The target is immunity protein 50 of a polymorphic toxin system from Bacteroidota: MTVNKIISTITENLIKYPNIKFEIANDDELNIFKENNDGFDICIQTADRENTMYFDKFHWHYDNNEEETNEMLDQLIFALAGISRIKEISRNGKAFKWTLQIQDKENIWHDNGTMGIMNFNFFSKAEIKYYQNNLLPKEKLFEDTYEEQ

The starting design is a 72-residue minibinder: MNPDEFRRILEDLIDAISDYLEDFINFLIDQFRNGGGPDEELIERAFEQFLDLVADALRNFLRELRRALRSQ

The predicted pose of the binder on its target:
Amino acid sequence: MTVNKIISTITENLIKYPNIKFEIANDDELNIFKENNDGFDICIQTADRENTMYFDKFHWHYDNNEEETNEMLDQLIFALAGISRIKEISRNGKAFKWTLQIQDKENIWHDNGTMGIMNFNFFSKAEIKYYQNNLLPKEKLFEDTYEEQ
Amino acid sequence: MNPDEFRRILEDLIDAISDYLEDFINFLIDQFRNGGGPDEELIERAFEQFLDLVADALRNFLRELRRALRSQ
Repeated sequence: MTVNKIISTITENLIKYPNIKFEIANDDELNIFKENNDGFDICIQTADRENTMYFDKFHWHYDNNEEETNEMLDQLIFALAGISRIKEISRNGKAFKWTLQIQDKENIWHDNGTMGIMNFNFFSKAEIKYYQNNLLPKEKLFEDTYEEQ
Repeated sequence: MNPDEFRRILEDLIDAISDYLEDFINFLIDQFRNGGGPDEELIERAFEQFLDLVADALRNFLRELRRALRSQ
């Protein structure tokens, strides 16, 4: 019974925030663009039974039902508000490890998944960079987002 | 649980492990083709990195599986 209206639902709310740039491709792909080089792009792709959300190197699959759609939308809000960030590790300018981190009410960052590729430059110093958006106000979201944790 | 969702989560795990294994094997081949011979310390470091990446991929898979099972 579910009609996939996720993109239209999201974009109807995004237009309330003129600082957020987004684009729809082929009626089934929403791209939300980072504000600057310290952020990360977000992509949501829809299909009949499943939706996929990308935060740069990470992606997740969500069934097109109410519970999983609400979980996807919560993670989208976290990413837009800077409650989520990506920790990137590189050597010699080549990134090889990424960790999604989520902030709790006490401003403590918790790891929520790591991916990487093999990197054989064992003797080079590791460099850390964080990618974090600031497209939605964070203070209001803490009141709503962390109530149930 | 939607079987297609499980399949995609599992495919993400298999793809990641397959990529790591390919990279590790190519590194081993290069070590044994090296004119100076294989460097045991570098091989151990590469294998430890491979194990760490596999462990991370398994943790991601379990996290996604728990989420998908909880939302049924």

The binder lays two helices across the target's strands and an adjoining loop. At one end, the binder's termini meet a polar patch that includes target H61, D63, E68 and E71. At the other, both helices rest against the hydrophobic loop carrying target M118, F120, F122 and F123.

Every structure and binding effect here is a computer prediction, with nothing measured. Each step is compared with the parent sequence, the best design up to that point.

## Step 1: E64R

Binder E64, in helix 2, rests against target W60. Does E64R leave predicted binding unchanged?

No, it goes down. The arginine leaves W60 and only grazes target H61, while binder D12 loses contact with target H59. New polar contacts elsewhere apparently do not compensate.

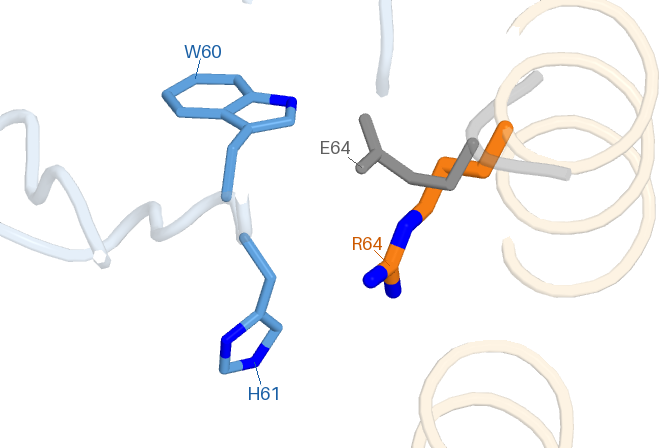
E64R beside target W60 and H61, with the old side chain gray, the new one orange and the target's residues blue. The close-ups each come from a single predicted structure, whose polar contacts are dashed; the discussion ignores those that don't recur across predictions.

## Step 2: F27Y

Binder F27, in helix 1, lies against target F120. Compared with the parent sequence, does F27Y improve predicted binding?

No, it is on a par. Tyrosine keeps the contact with F120, though binder L42 slips off target F122. The aromatic ring probably does the same job with or without a hydroxyl.

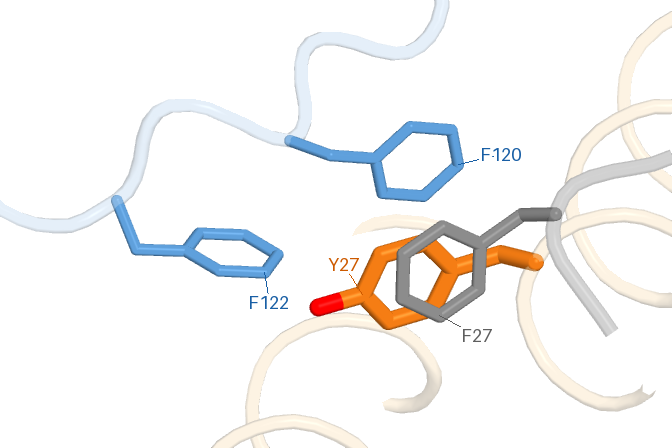
F27Y with target F120 and F122.

## Step 3: E5Q, A46D and L53F

Binder E5, in helix 1, touches target D63 and shares the negative charge of both D63 and nearby target E68. In helix 2, A46 nestles against target F120 and F122, and L53 covers target G116, I117 and M118. Is the E5Q, A46D, L53F variant predicted to bind less well than the parent sequence?

Yes, far less well, and the complex can no longer be modelled reliably. Aspartate may be pushing a charge against aromatic rings, and phenylalanine may be too bulky for the leucine's place, but no single edit can be blamed.

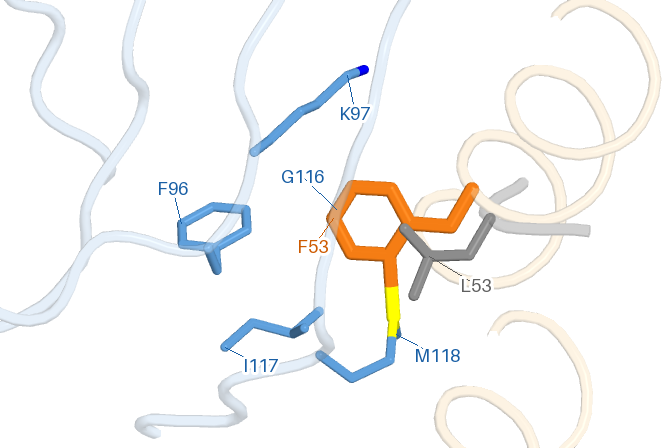
L53F with target F96, K97, G116, I117 and M118.

## Step 4: I17V

Binder I17, in helix 1, has no lasting contact with the target. Could I17V weaken the interaction?

Unlikely; it is predicted to stay similar. Valine also stays clear of the target, so trimming a methyl group here seems to matter little.

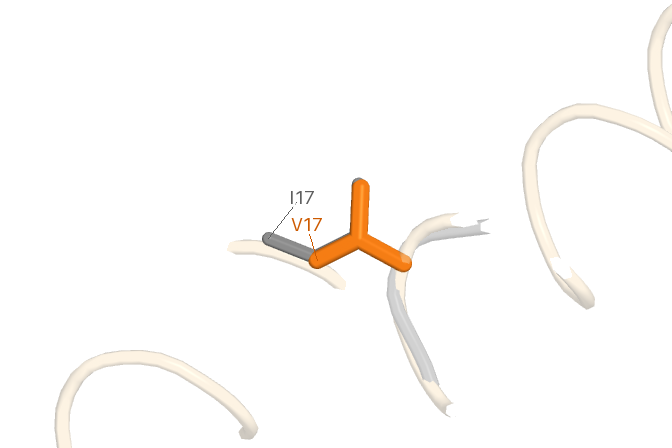
I17V, with no target residue close enough to draw.

## Step 5: E5R, D12E and N60D

Binder E5 sits by the acidic target D63 and E68, D12 hydrogen-bonds to target H59 and H61, and N60 bonds to the backbone of target T114. Do E5R, D12E and N60D reduce how well the binder holds on?

No, the predicted hold is about the same. R5 forms salt bridges with D63 and E68 and bonds to the H61 backbone. E12 and D60 keep their predecessors' hydrogen bonds, while binder E64 loses target W60. The improved charge pairing brings no net gain in this combination, so the edits are dropped.

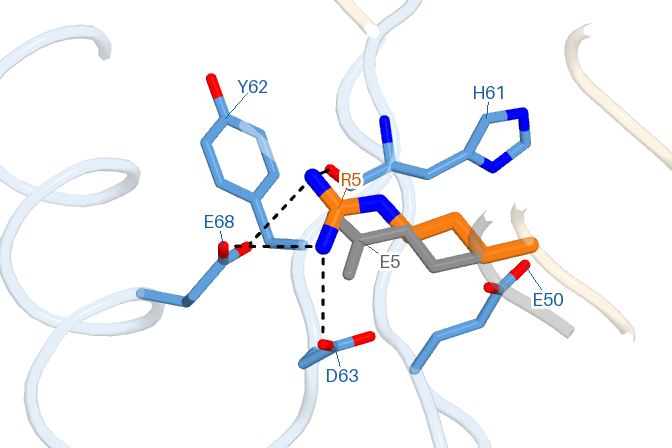
E5R with target E50, H61, Y62, D63 and E68.

## Step 6: E5K, I9H and R67Y

Binder E5 still faces target D63 and E68, and I9 brushes target H61. Binder R67, late in helix 2, bonds to the H61 backbone, leans on target Y62 and forms salt bridges with target E68 and E71. Is predicted binding gained or reduced with E5K, I9H and R67Y?

Reduced. K5 pairs with E68 and H9 still only brushes H61, but Y67 merely rests against E71. Losing the arginine's polar network is a plausible cause, although the edits are not tested separately.

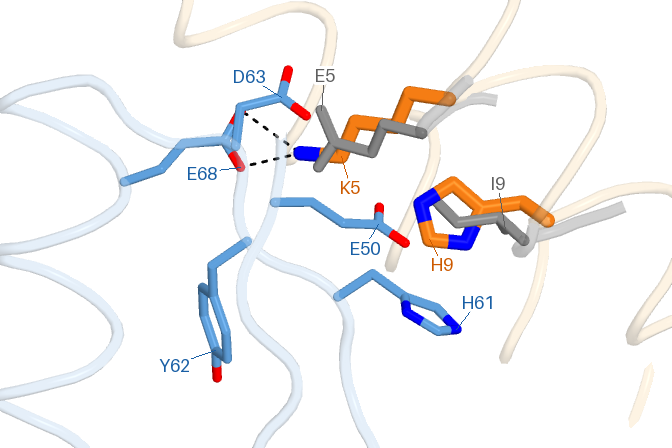
E5K and I9H with target E50, H61, Y62, D63 and E68.

## Step 7: E5R, D12E and L28V

Binder E5 lies near target D63 and E68, D12 bonds to target H59 and H61, and L28, in helix 1, makes no consistent target contact. Do E5R, D12E and L28V leave predicted binding unchanged?

No, it goes up, and this variant becomes the parent sequence. R5 bridges to D63 and E68 and bonds to the H61 backbone. E12 keeps its hydrogen bonds, and binder R5, I9 and E12 all settle against H61. V28 stays off the target.

Turning repulsion into attraction probably helps, yet step 5 also includes E5R and D12E. Either N60D offsets a benefit there or L28V helps indirectly here.

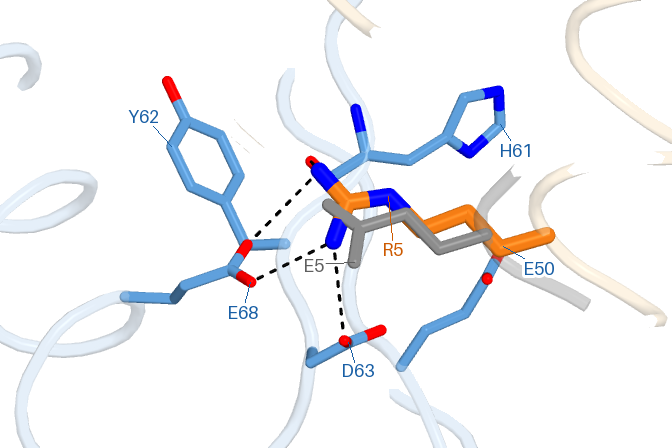
E5R with target E50, H61, Y62, D63 and E68.

## Step 8: E64R

Binder E64 now rests on target W60 and bonds to the backbone of target H61. Compared with the new parent sequence, does E64R improve predicted binding?

No, it is on a par. R64 lies against W60 and H61 and forms a salt bridge with target E50, but binder R5 and R8 lose their contacts with H61. Gains and losses may cancel. The contrast with step 1 suggests that an edit's effect depends on the surrounding sequence.

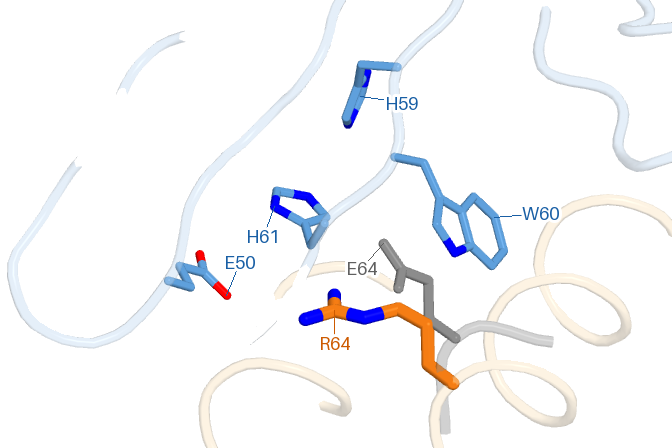
E64R with target E50, H59, W60 and H61.

## Step 9: R45M

Binder R45, in helix 2, lies along target F122. Is the R45M variant predicted to bind less well than the parent sequence?

No, about as well. Methionine touches both F122 and target F123. A long aliphatic side chain seems sufficient beside these rings, with no need for a charge.

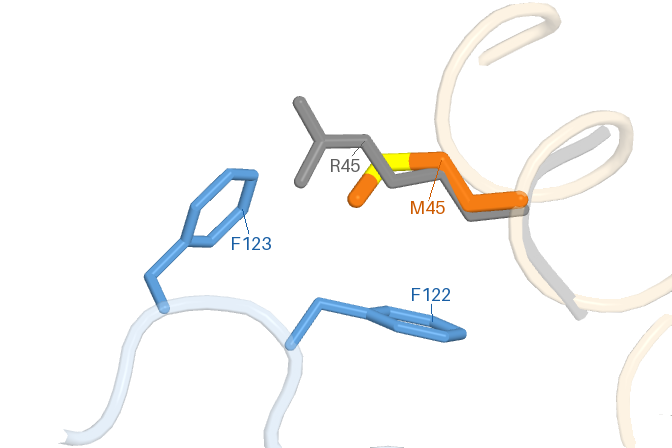
R45M with target F122 and F123.

## Step 10: D4W, R63Y and R67M

Binder D4 forms a salt bridge with target R49, and R63 skims target N112 and G113. Binder R67 engages target H61, Y62, E68 and E71. Could D4W, R63Y and R67M weaken the interaction?

Yes, the prediction is weaker. W4 hardly reaches R49, Y63 leans on target W60, and M67 retains only a nonpolar contact with E71. As in step 6, removing R67 accompanies a decline, which suggests its charge matters without proving it.

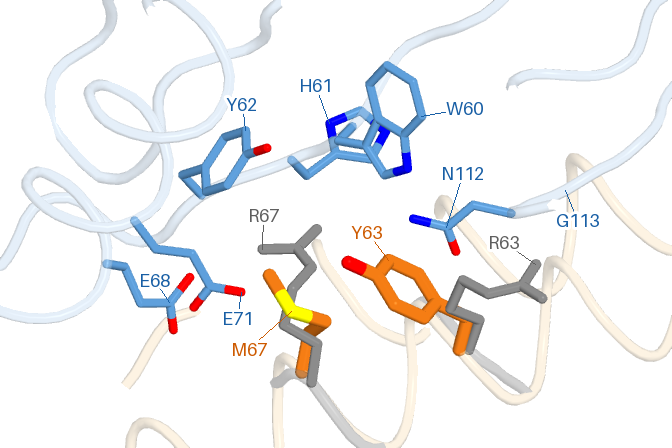
R67M and R63Y with target W60, H61, Y62, E68, E71, N112 and G113.

## Step 11: R5H, Y20S and R63Q

Binder R5 bridges to target D63 and E68 and bonds to the target H61 backbone. Y20, in helix 1, touches target G116 and bonds to its backbone, while R63 skims target N112 and G113. Do R5H, Y20S and R63Q loosen the binder's hold?

No, the predicted hold is about the same. H5 lacks the salt bridges but keeps the H61 backbone bond, hydrogen-bonds to D63 and touches target Y62. S20 just grazes target M118, and Q63 bonds to N112. The new contacts may balance the lost ones.

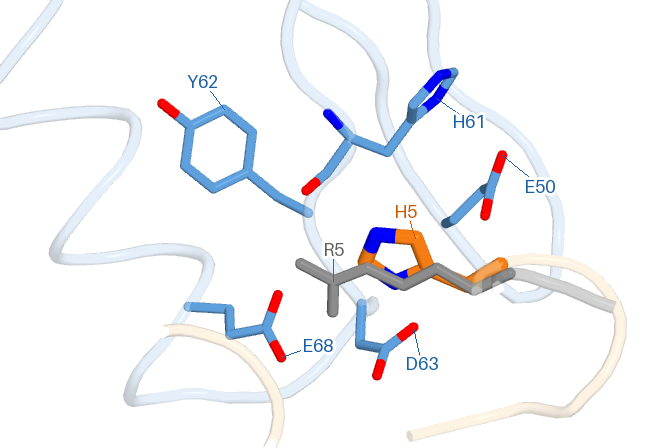
R5H with target E50, H61, Y62, D63 and E68.

## Step 12: R5N

Binder R5 lies against target H61 and D63, bonding to the H61 backbone and pairing with D63 and E68. Is predicted binding gained or reduced with R5N?

Reduced. Asparagine keeps only a hydrogen bond to D63. This lone edit shows that position 5 contributes. Since histidine is tolerated in step 11, reaching H61 may matter as well as charge.

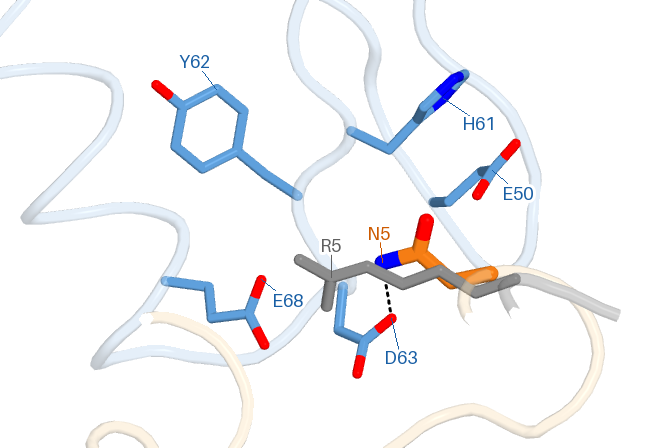
R5N with target E50, H61, Y62, D63 and E68.

## Step 13: D4E

Binder D4, at the start of helix 1, pairs with target R49. Does D4E leave predicted binding unchanged?

Yes, essentially. Glutamate makes no persistent target contact, so this peripheral salt bridge appears to contribute little.

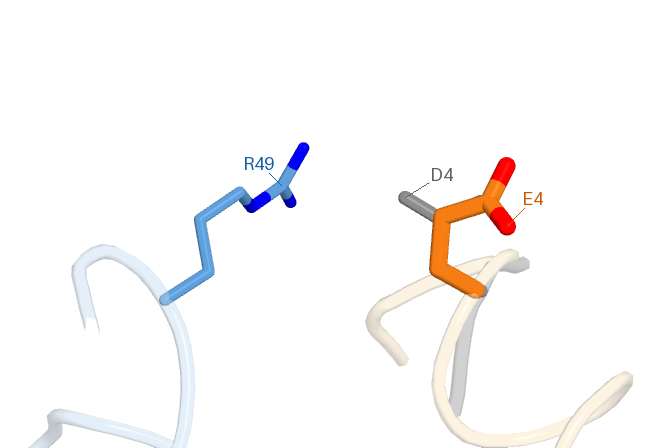
D4E with target R49.

## Step 14: Y20L

Binder Y20 rests on target G116 and hydrogen-bonds to its backbone. Compared with the parent sequence, does Y20L improve predicted binding?

Yes, and Y20L is carried into the parent sequence. Leucine gives up the hydrogen bond and sits against target I117 and M118. A few contacts fade elsewhere, including binder L42 with target F122. A branched, nonpolar side chain probably suits this hydrophobic stretch better than tyrosine, while the serine of step 11 is too small to cover it.

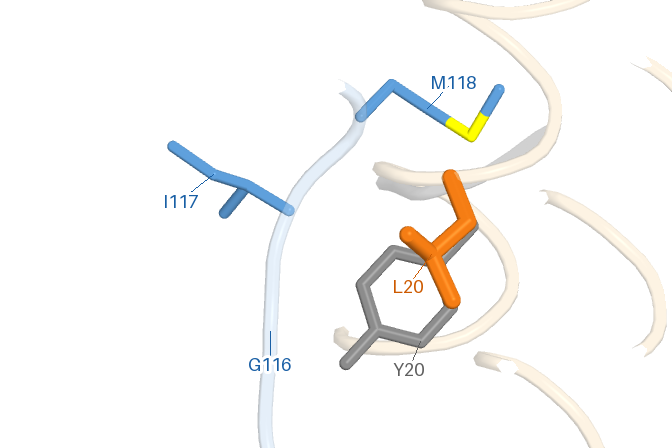
Y20L with target G116, I117 and M118.

## Step 15: N2R

Binder N2, in the loop before helix 1, only brushes target R49, E50 and D63. Is the N2R variant predicted to bind less well than the parent sequence?

No, about as well. R2 lies against R49 and forms salt bridges with E50 and D63. These contacts bring no clear gain, perhaps because a chain end is flexible and exposed to water.

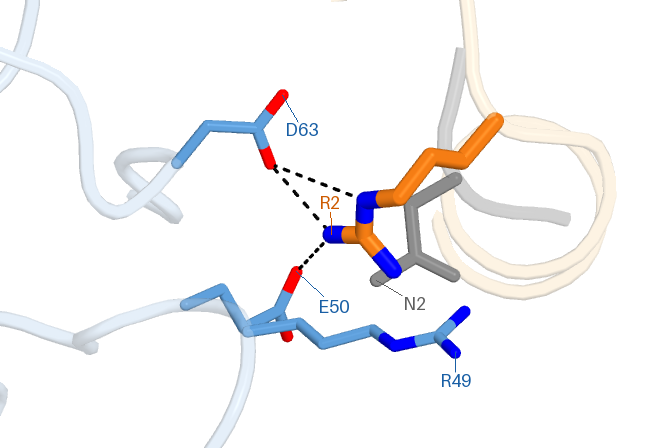
N2R with target R49, E50 and D63.

## Step 16: R45K

Binder R45 still rests on target F122. Could R45K weaken the interaction?

Unlikely; it is predicted to stay similar. Lysine touches F122 and target F123, as methionine does in step 9. All three side chains offer an aliphatic stem, which may be all these rings require.

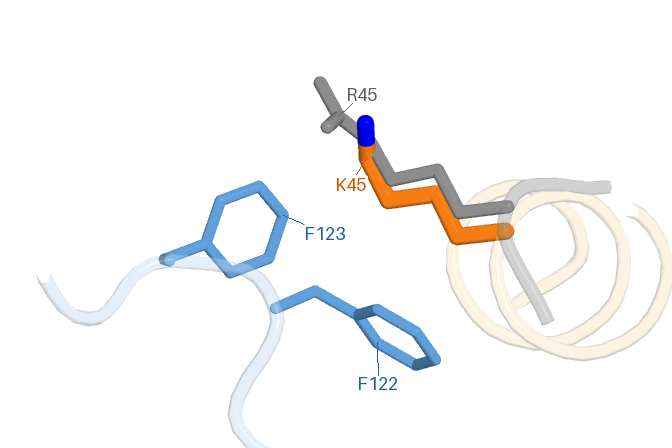
R45K with target F122 and F123.

## Step 17: N60S, R63S and E64I

In helix 2, binder N60 bonds to the target T114 backbone, R63 rests on target N112, and E64 lightly touches target W60 and H61. Do N60S, R63S and E64I reduce how well the binder holds on?

Yes, the predicted hold is reduced. S60 keeps the backbone bond, but S63 and I64 fall out of contact. Binder R67 also loses target H61 and Y62, so the edits together may unsettle this end of the helix.

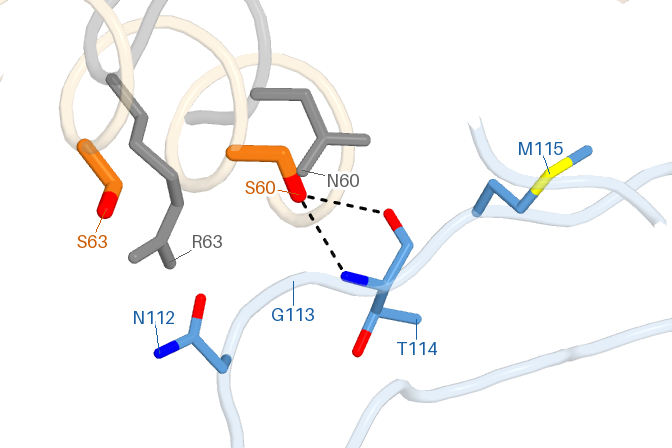
N60S and R63S with target N112, G113, T114 and M115.

## Step 18: F27Y

Binder F27 lies against target F120, now in a parent sequence containing L20. Is predicted binding gained or reduced with F27Y?

Neither. Tyrosine keeps F120 and also reaches target F122, but as in step 2 the two aromatic residues seem interchangeable.

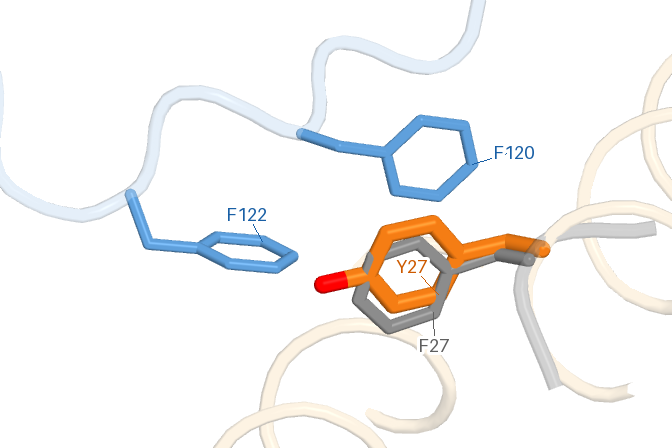
F27Y with target F120 and F122.

## Step 19: D4E

In the current parent sequence, binder D4 has no stable target contact. Does D4E leave predicted binding unchanged?

Yes, essentially. Glutamate finds no regular partner either, consistent with a position at the fringe of the interface.

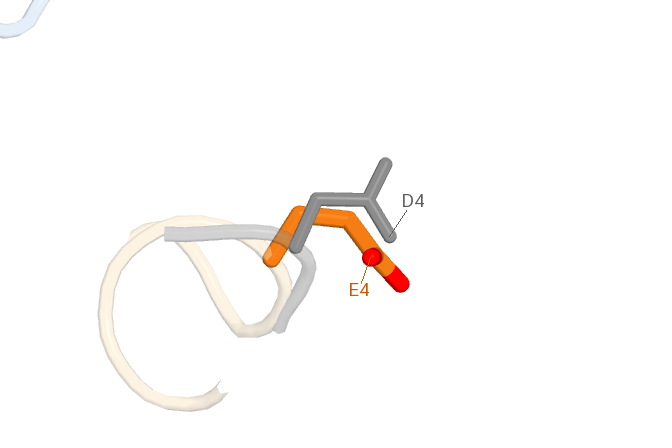
D4E, with no target residue close enough to draw.

## The resulting design

The best design overall comes from step 14 and carries E5R, D12E, Y20L and L28V: MNPDRFRRILEELIDAISDLLEDFINFVIDQFRNGGGPDEELIERAFEQFLDLVADALRNFLRELRRALRSQ

It is predicted to bind far better than the starting design, with a confidently modelled interface.

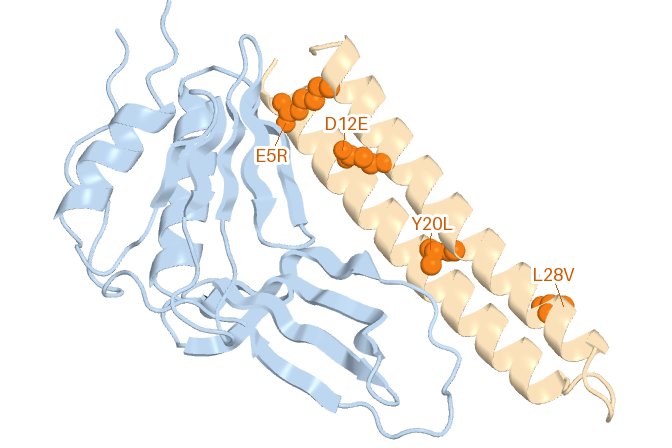
The whole final complex, with the target pale blue, the binder pale orange and the side chains that differ from the start as orange spheres.

## What this target wants

At the polar end, the predictions favor long, positively charged side chains facing the target's acids. Binder R5 serves target D63 and E68, and R67 serves target E68 and E71, while both bond to the target H61 backbone. Asparagine at position 5 does worse, as do both combinations that remove R67. Alongside them, binder R8 pairs with target E50, E12 bonds to target H59 and H61, and N60 bonds to the target T114 backbone.

Along the target loop from I117 to F123, the predictions favor well-fitted nonpolar side chains. The clearest case is leucine at binder position 20, against target I117 and M118. Binder F50 and L53 also cover M118, and the small A46 fits against target F120 and F122. Position 27 accepts phenylalanine or tyrosine, and position 45 accepts arginine, lysine or methionine.

The predictions argue against combining a charge at binder position 46 with extra bulk at 53, and against stripping the contacts of positions 63 and 64 together, though both warnings rest on grouped edits. Salt bridges from positions 2 and 4 offer little predicted benefit, so an added contact does not by itself make a better design.